# Mutations in a minibinder against an HTH OST-type domain

The target is an HTH OST-type domain-containing protein from Gammaproteobacteria.

Target sequence: MDKESEKEAPIQKDTKNIKSDTRLMNLLRQAVEAVEDDEGWAMLGPIGTHISNHASFDQRNYGFKKLSDLFQAIDLFEMKKTNGSVLWVRDKKKAKQIGKLK

Starting binder sequence: SEEELERAYAQAMKYMAIGDPRIEPEELEVTDEERRELARLILEGLRRGPYTREEKRRIQEIYLRIAERYERRLRQ

Folding the sequences together gives this model.
């Protein structure tokens, strides 16, 4: 009677499929934009709050336990950490635009 | 209403754990003042549309204060 449950392994193939999911990409970009500062950086906590209040979204449906892991898997976003534990996300498209203006 | 504010705060704190959803909201020390102000800012933004620059700054300030408090505890 023992069914071996499939282990929750990293989902490598799905990261490429995730980037092609236009609705997801728009949701993530809109969330970052809604709470970003003048430099384009948005704190991960407020990003998650925005998503939770505007969409039925769960990163586990895409194979990620943490929201930070989802953003790290998508190469359209860059991340940094400040104060030892505060994570920030910036849309690379925005970073390129800011760099052009300088 | 206070009940709307409390619901908005509870929902927001679901993802408020310091950049890591594995840290539960109950692990964070949040003052009553911080709780109320954050809930109002979030609820007002949802009702009116995009946050103003000042609202974004205030949300960020509150979040960083909570994060600093948590990190100070970890260092002890």
């Amino acid at each position: 009677m023992d069914k071996e449950s499939e282990k929750e392994a990293p989902i490598q193939k799905d990261t490429k499929n995730i980037k092609s999911d236009t609705r997801l990409m728009n949701l993530l970009r809109q969330a970052v934009e809604a709470v970003e500062d003048d430099e384009g950086w948005a704190m991960l906590g407020p990003i998650g709050t925005h998503i939770s209040n505007h969409a039925s979204f769960d990163q586990r449906n895409y194979g990620f336990k943490k929201l930070s892991d989802l953003f790290q898997a998508i190469d359209l976003f860059e991340m940094k950490k400040t104060n030892g534990s505060v994570l920030w996300v910036r849309d690379k498209k925005k970073a390129k635009q800011i760099g052009k203006l300088k | 209403s206070e009940e709307e504010l409390e619901r908005a705060y509870a929902q927001a704190m679901k993802y408020m754990a310091i950049g890591d959803p594995r840290i539960e909201p109950e692990e964070l020390e949040v003052t009553d003042e911080e709780r109320r102000e954050l809930a109002r800012l979030i609820l007002e933004g949802l009702r009116r549309g995009p946050y103003t620059r000042e609202e974004k700054r205030r949300i960020q300030e509150i979040y960083l204060r909570i994060a600093e408090r948590y990190e100070r505890r970890l260092r002890q």

All structures, and the effect of every sequence change, are inferred by computation rather than measured.

## Lysine in place of Gly19, alanine in place of Glu71

Incorporating Lys19 and Ala71 is predicted to reduce affinity, so the starting binder remains the template. In that template, Gly19 in helix 1 grazes target Leu44, Ser68 and Leu87, while Glu71 in helix 3 hydrogen-bonds to target Ser85. The mutant has no reliable pose, and crowding by lysine cannot be separated from the loss of glutamate.

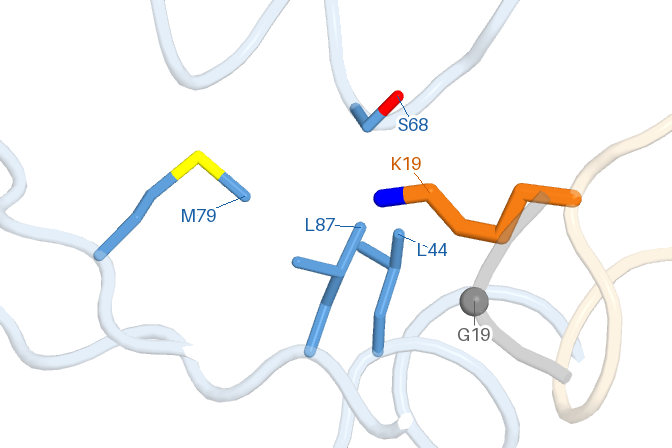
Lysine (orange) in place of Gly19 (gray), overlaid on the template's pose near target Leu44, Ser68 and Leu87 (blue). Throughout, dashed lines are the polar contacts of just the one model drawn; the text follows the consensus of the predictions, so the two can differ.

## Glutamate in place of Ile18

The Glu18 mutant is predicted to engage the target more strongly than the template does, and becomes the new template. Ile18 in helix 1 rests against target Ser85 and Val86. Glutamate instead meets target Leu44, Lys66 and Leu67, hydrogen-bonding to the Leu67 and Ser68 backbone and the Ser68 side chain. Backbone amides and a hydroxyl suit a carboxylate, which probably explains the gain. Binder Gly19 also gains a backbone hydrogen bond to target Lys81.

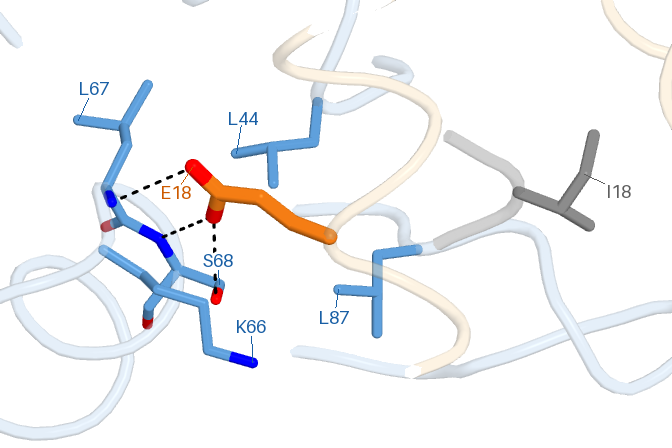
Glutamate in place of Ile18 near target Lys66, Leu67 and Ser68, with the old binder overlaid on the new pose.

## Valine in place of Arg53, arginine in place of Lys56

Val53 and Arg56 leave the binder's predicted hold looser than the template's. At this end of helix 3, valine gives up a salt bridge to target Asp38, and Arg56 trades the lysine's contacts with target Glu33 and Val35 for Glu36 and Asp37. Either mutation could be responsible.

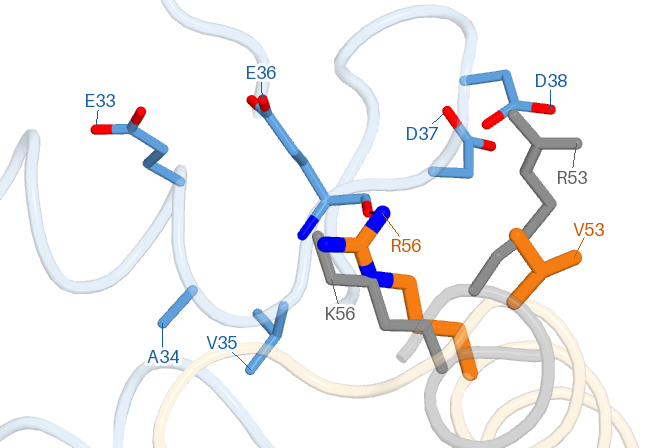
Valine in place of Arg53 and arginine in place of Lys56, beside target Glu33 through Asp38.

## Phenylalanine in place of Tyr9, lysine in place of Gln60

Adding Phe9 and Lys60 should make little difference to predicted binding, and the template is retained. Binder position 9 makes no lasting target contact with either ring. In helix 3, Lys60 keeps the glutamine's contact with target Trp88 but exchanges packing on Met43 for a salt bridge to Asp37, apparently an even trade.

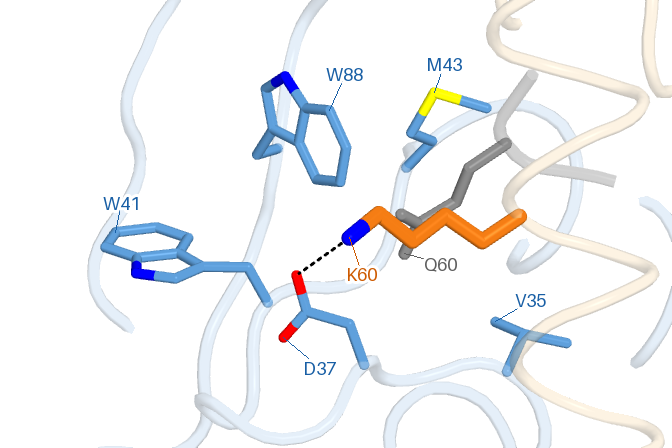
Lysine in place of Gln60, with target Asp37, Met43 and Trp88.

## Phenylalanine in place of Leu46, valine in place of Ile59, glutamine in place of Tyr63

Incorporating Phe46, Val59 and Gln63 is expected to reduce affinity, so none is kept. In helix 2, Phe46 adds target Thr49 and His50 to the leucine's contacts with Asn53 and His54. In helix 3, Val59 still touches target Pro46, while Gln63 keeps Met43 and Pro46 but loses Gly45. Smaller side chains may cover this nonpolar patch less well, though no mutation is isolated.

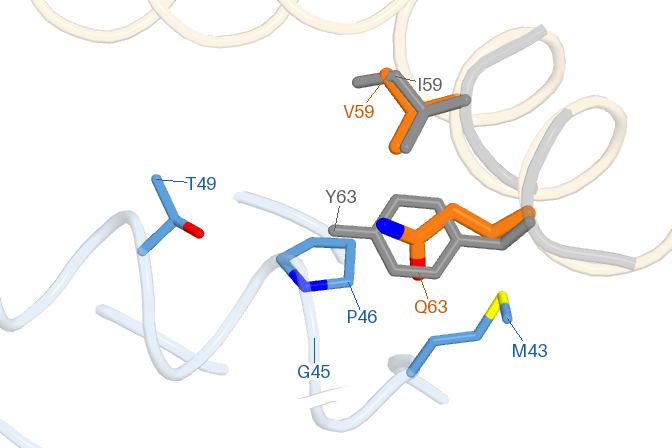
Valine in place of Ile59 and glutamine in place of Tyr63, with target Met43, Gly45 and Pro46.

## Glutamate in place of Gln11

The Glu11 mutant is modelled to engage the target about as strongly as the template, which stays. Both side chains only brush target Thr49, Ser52 and Asn53 from helix 1, so the added charge has no firm partner.

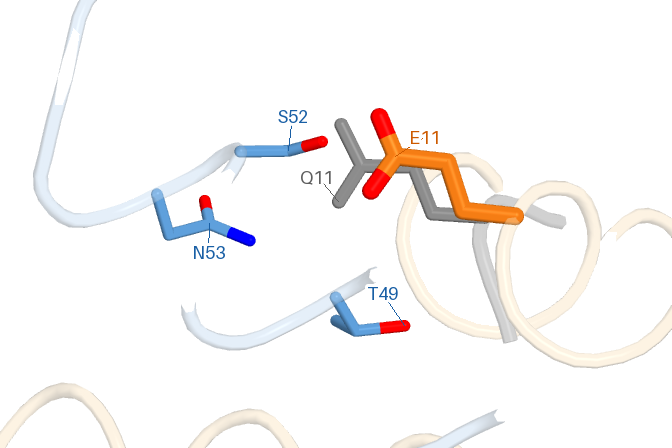
Glutamate in place of Gln11, near target Thr49, Ser52 and Asn53.

## Lysine in place of Arg53

Lys53 leaves the binder's predicted hold essentially as it was, and is not adopted. Lysine packs less against target Asp38 than arginine does, but preserves the positive charge and the salt bridge.

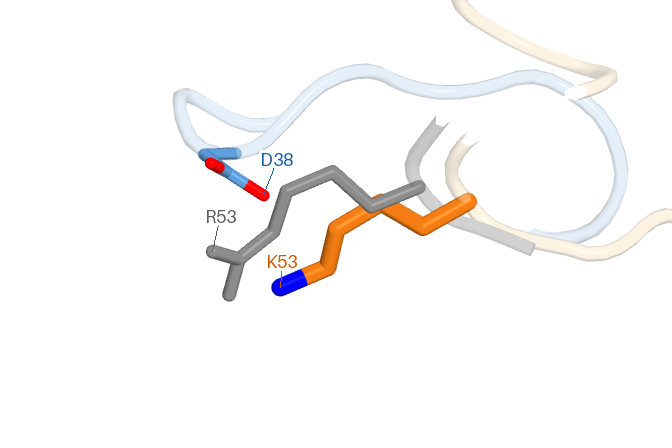
Lysine in place of Arg53, beside target Asp38.

## Glutamine in place of Arg53, asparagine in place of Glu68, aspartate in place of Glu71

Adding Gln53, Asn68 and Asp71 to helix 3 should leave predicted binding about the same, and the template stands. Gln53 loses the salt bridge to target Asp38, and the shorter Asp71 loses the hydrogen bond to target Ser85. Asn68 gains one to target Asn83. Unless that bond compensates, neither lost interaction seems to matter much.

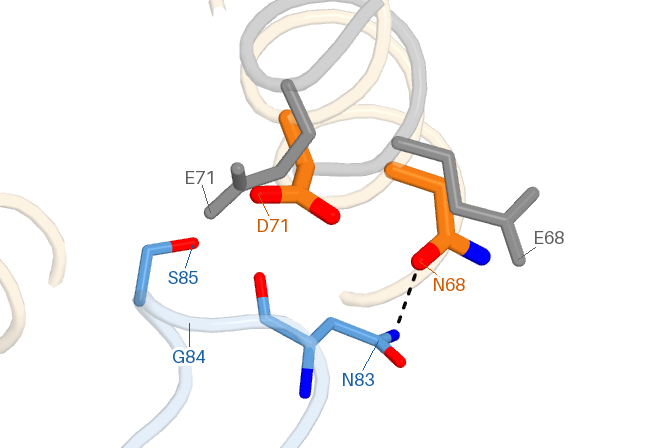
Asparagine in place of Glu68 and aspartate in place of Glu71, with target Asn83, Gly84 and Ser85.

## Asparagine in place of Glu71

Incorporating Asn71 is not predicted to alter affinity appreciably, so Glu71 stays. The amide keeps a hydrogen bond to target Ser85 and adds one to the Asn83 backbone, suggesting that this loop needs no negative charge from position 71.

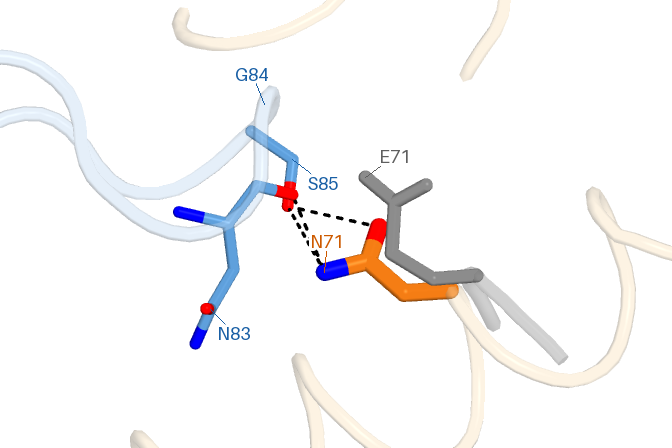
Asparagine in place of Glu71, with target Asn83, Gly84 and Ser85.

## Glutamate in place of Gln11, tyrosine in place of Met16, lysine in place of Pro50

The mutant with Glu11, Tyr16 and Lys50 is predicted to engage the target far more strongly than the template does, and replaces it. In helix 1, Met16 only skims the target, whereas Tyr16 packs against target Ser85 and Val86 and hydrogen-bonds to Ser85. Glu11 now bonds to target Ser52, while loop position 50 remains without a steady partner. Because Glu11 alone changes little, Tyr16 is a plausible contributor, but the gain belongs to the combination.

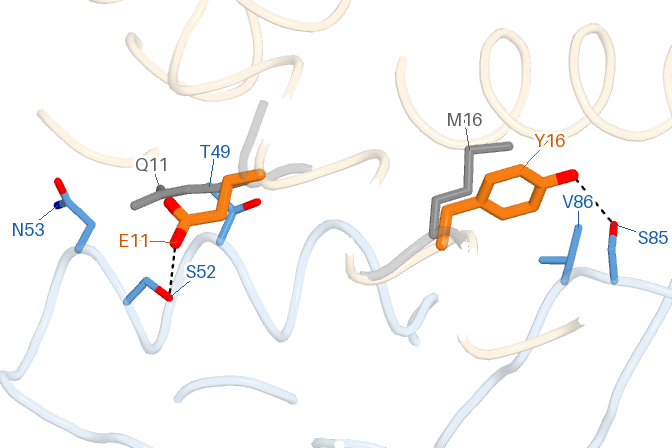
Glutamate in place of Gln11 and tyrosine in place of Met16, with target Ser52, Ser85 and Val86.

## Tyrosine in place of Glu18

Tyr18 leaves the binder's predicted hold far looser than the template's, and is discarded. The ring touches only target Lys66 and reproduces none of the carboxylate's hydrogen bonds to Leu67 and Ser68. Binder Tyr15 and Gly19 also lose their bonds to the target, suggesting that Glu18 helps seat its neighbours.

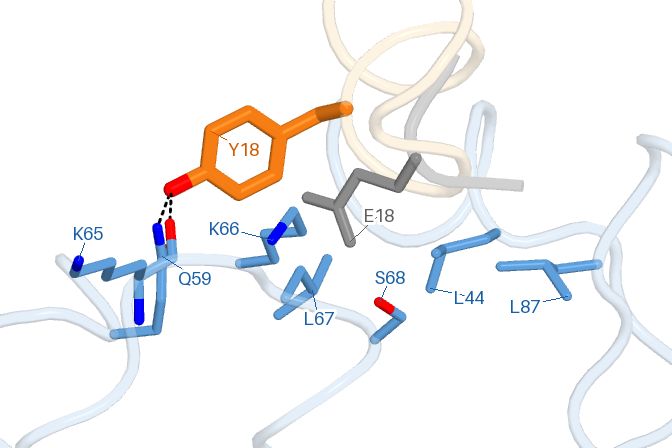
Tyrosine in place of Glu18, near target Lys66, Leu67 and Ser68.

## Isoleucine in place of Glu18

Restoring Ile18 should make predicted binding much weaker, so glutamate stays. Isoleucine cannot hydrogen-bond through its side chain and lies against target Ser85, away from Leu67 and Ser68. Binder Tyr16 loses its own contacts with Ser85. This reversal reinforces the case for a carboxylate at position 18.

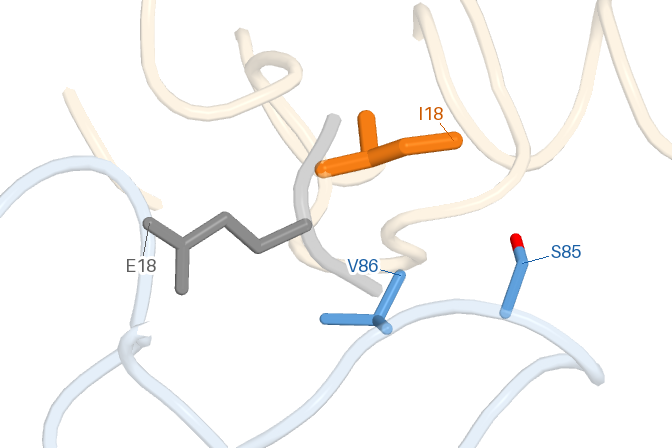
Isoleucine in place of Glu18 near target Ser85 and Val86, with the old binder overlaid on the new pose.

## Asparagine in place of Asp20

Incorporating Asn20 is predicted to reduce affinity sharply, and the template is kept. Both side chains touch target Ser85 from the loop after helix 1, although binder Tyr16 stops packing on that serine. These small contact changes do not explain so large a loss.

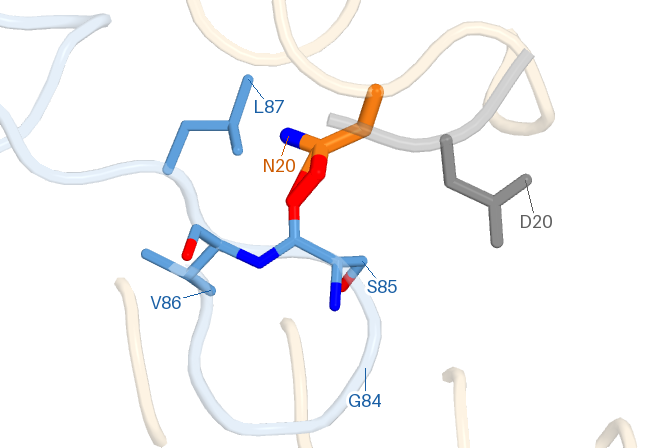
Asparagine in place of Asp20, beside target Gly84 through Leu87.

## Phenylalanine in place of Tyr16, glutamate in place of Gly19, lysine in place of Gln60

The mutant with Phe16, Glu19 and Lys60 is expected to engage the target far less strongly than the template, which remains. Lacking a hydroxyl, Phe16 loses the bond to target Ser85 and most of its packing. Glu19 touches target Leu87 and replaces glycine's backbone bond to Lys81 with a salt bridge. Lys60 again pairs with target Asp37, a change tolerated earlier, so positions 16 and 19 are the likelier causes.

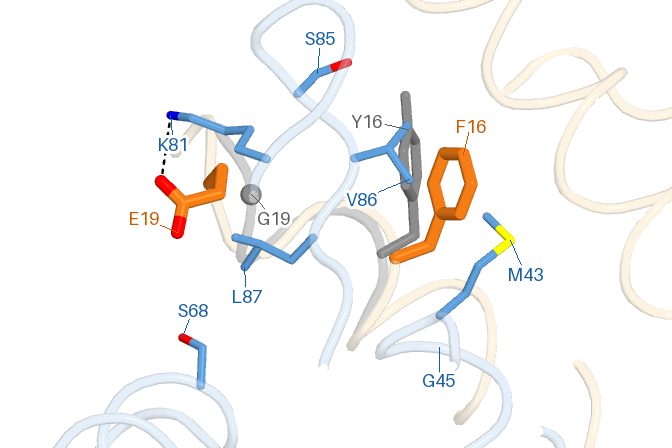
Phenylalanine in place of Tyr16 and glutamate in place of Gly19, with target Lys81, Ser85 and Leu87.

## Phenylalanine in place of Tyr15, methionine in place of Ala67, glutamine in place of Glu68

Phe15, Met67 and Gln68 leave the binder's predicted hold far looser, and are dropped. Phe15 retains the tyrosine's packing on target Gly45, Gly48 and Leu67 but cannot bond to Ser52. In helix 3, Met67 packs on target Val86, and position 68 loses its faint contact with Asn83. Binder Tyr16 shifts from target Ser85 and Val86 to Gly45 and Pro46. The missing hydroxyl or crowding by methionine could be responsible.

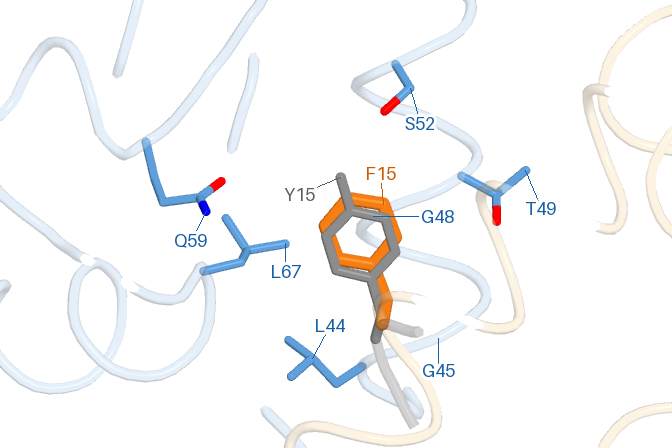
Phenylalanine in place of Tyr15, with target Gly45, Gly48, Ser52 and Leu67.

## Phenylalanine in place of Tyr16, proline in place of Glu18, tyrosine in place of Leu64

Adding Phe16, Pro18 and Tyr64 should make predicted binding much weaker, and the template stays. No dependable pose emerges. The mutations remove the groups that bond to target Ser85, Leu67 and Ser68, and enlarge a helix 3 residue that rests on target Met43. Proline may also distort helix 1, but the effects cannot be separated.

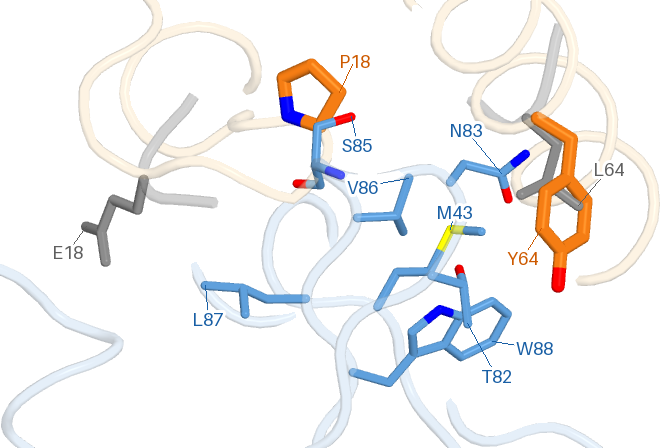
Proline in place of Glu18 and tyrosine in place of Leu64, overlaid on the template's pose near target Met43, Ser85 and Val86.

## Serine in place of Tyr70

Incorporating Ser70 is predicted to reduce affinity, so tyrosine is retained. Tyr70 in helix 3 packs on target Ser85, which the small serine no longer steadily reaches. Binder Tyr16 and Glu71 also lose packing on the target, so the ring may support nearby contacts.

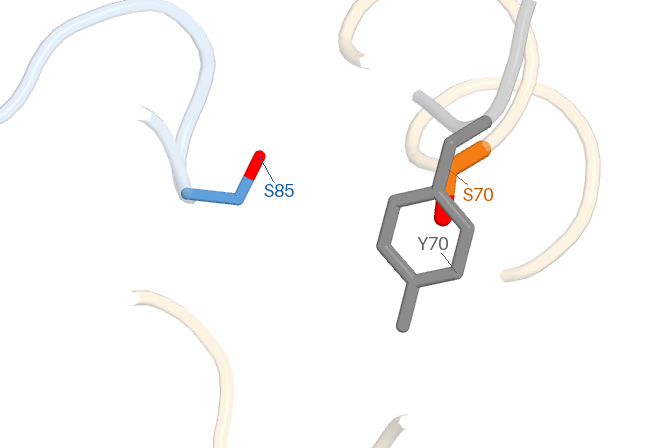
Serine in place of Tyr70, near target Ser85.

## Leucine in place of Ala8, asparagine in place of Ala12

The mutant with Leu8 and Asn12 is predicted to engage the target more strongly than the template does, and takes its place. Both helix 1 alanines make only glancing contacts, as does Leu8. Asn12 packs on target Gly45 and hydrogen-bonds to its backbone, while binder Arg7 and Glu11 gain bonds to target Asn53. These polar contacts may outweigh the packing lost by binder Tyr15 and Tyr16, though neither mutation is tested alone.

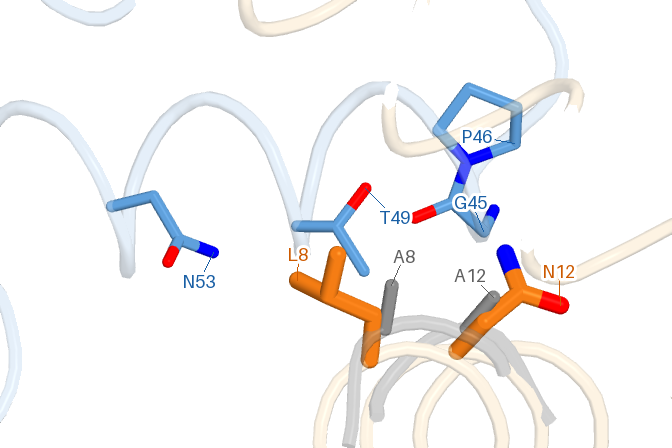
Leucine in place of Ala8 and asparagine in place of Ala12, with target Gly45, Thr49 and Asn53.

## Glutamate in place of Arg7, alanine in place of Ile23, alanine in place of Leu64

Glu7, Ala23 and Ala64 leave the binder's predicted hold looser than the template's, and are not kept. Glu7 loses the arginine's hydrogen bond to target Asn53, Ala23 gives up a faint loop contact with target Ser85, and Ala64 scarcely reaches target Asn83, on which leucine packs. Any of these losses could contribute.

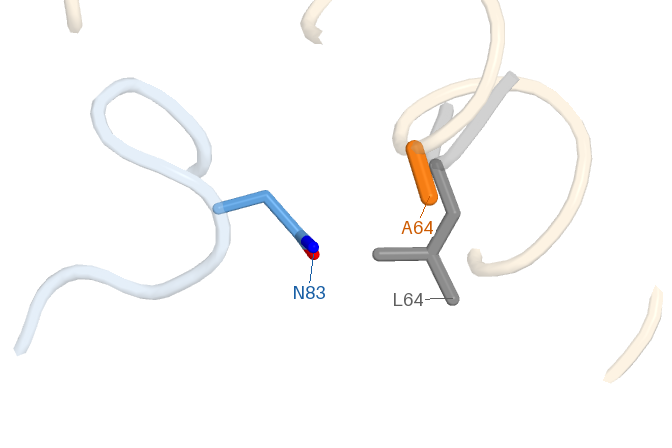
Alanine in place of Leu64, near target Asn83.

## The final design and what the target favors

The best design carries Leu8, Glu11, Asn12, Tyr16, Glu18 and Lys50. Its interface is modelled with confidence, and its predicted binding is far stronger than that of the starting binder.

Final binder sequence: SEEELERLYAENMKYYAEGDPRIEPEELEVTDEERRELARLILEGLRRGKYTREEKRRIQEIYLRIAERYERRLRQ

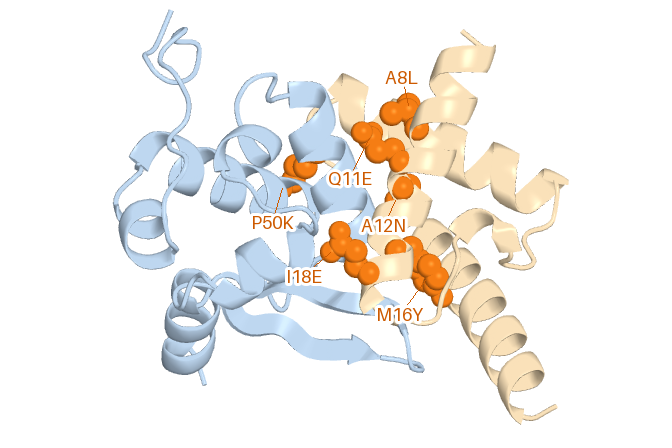
The final complex, with the target pale blue, the binder pale orange and side chains that differ from the start as orange spheres.

The predictions most clearly favor glutamate at binder position 18, bonding to target Leu67 and Ser68, along with Asp20 and Tyr70. Evidence from combined mutations also favors hydroxyl-bearing rings at 15 and 16 for target Ser52 and Ser85, glycine at 19 beside target Lys81, and polar side chains at 7, 11 and 12 for target Asn53, Ser52 and Gly45. Binder Ile59 and Tyr63 supply bulky cover for target Met43 and Pro46, while positions 53, 60 and 71 accept some polar alternatives.

The predictions argue against nonpolar or aromatic residues at 18, a neutral amide at 20 and a small residue at 70. Less certainly, they disfavor removing the hydroxyls at 15 and 16 or adding a long side chain at 19.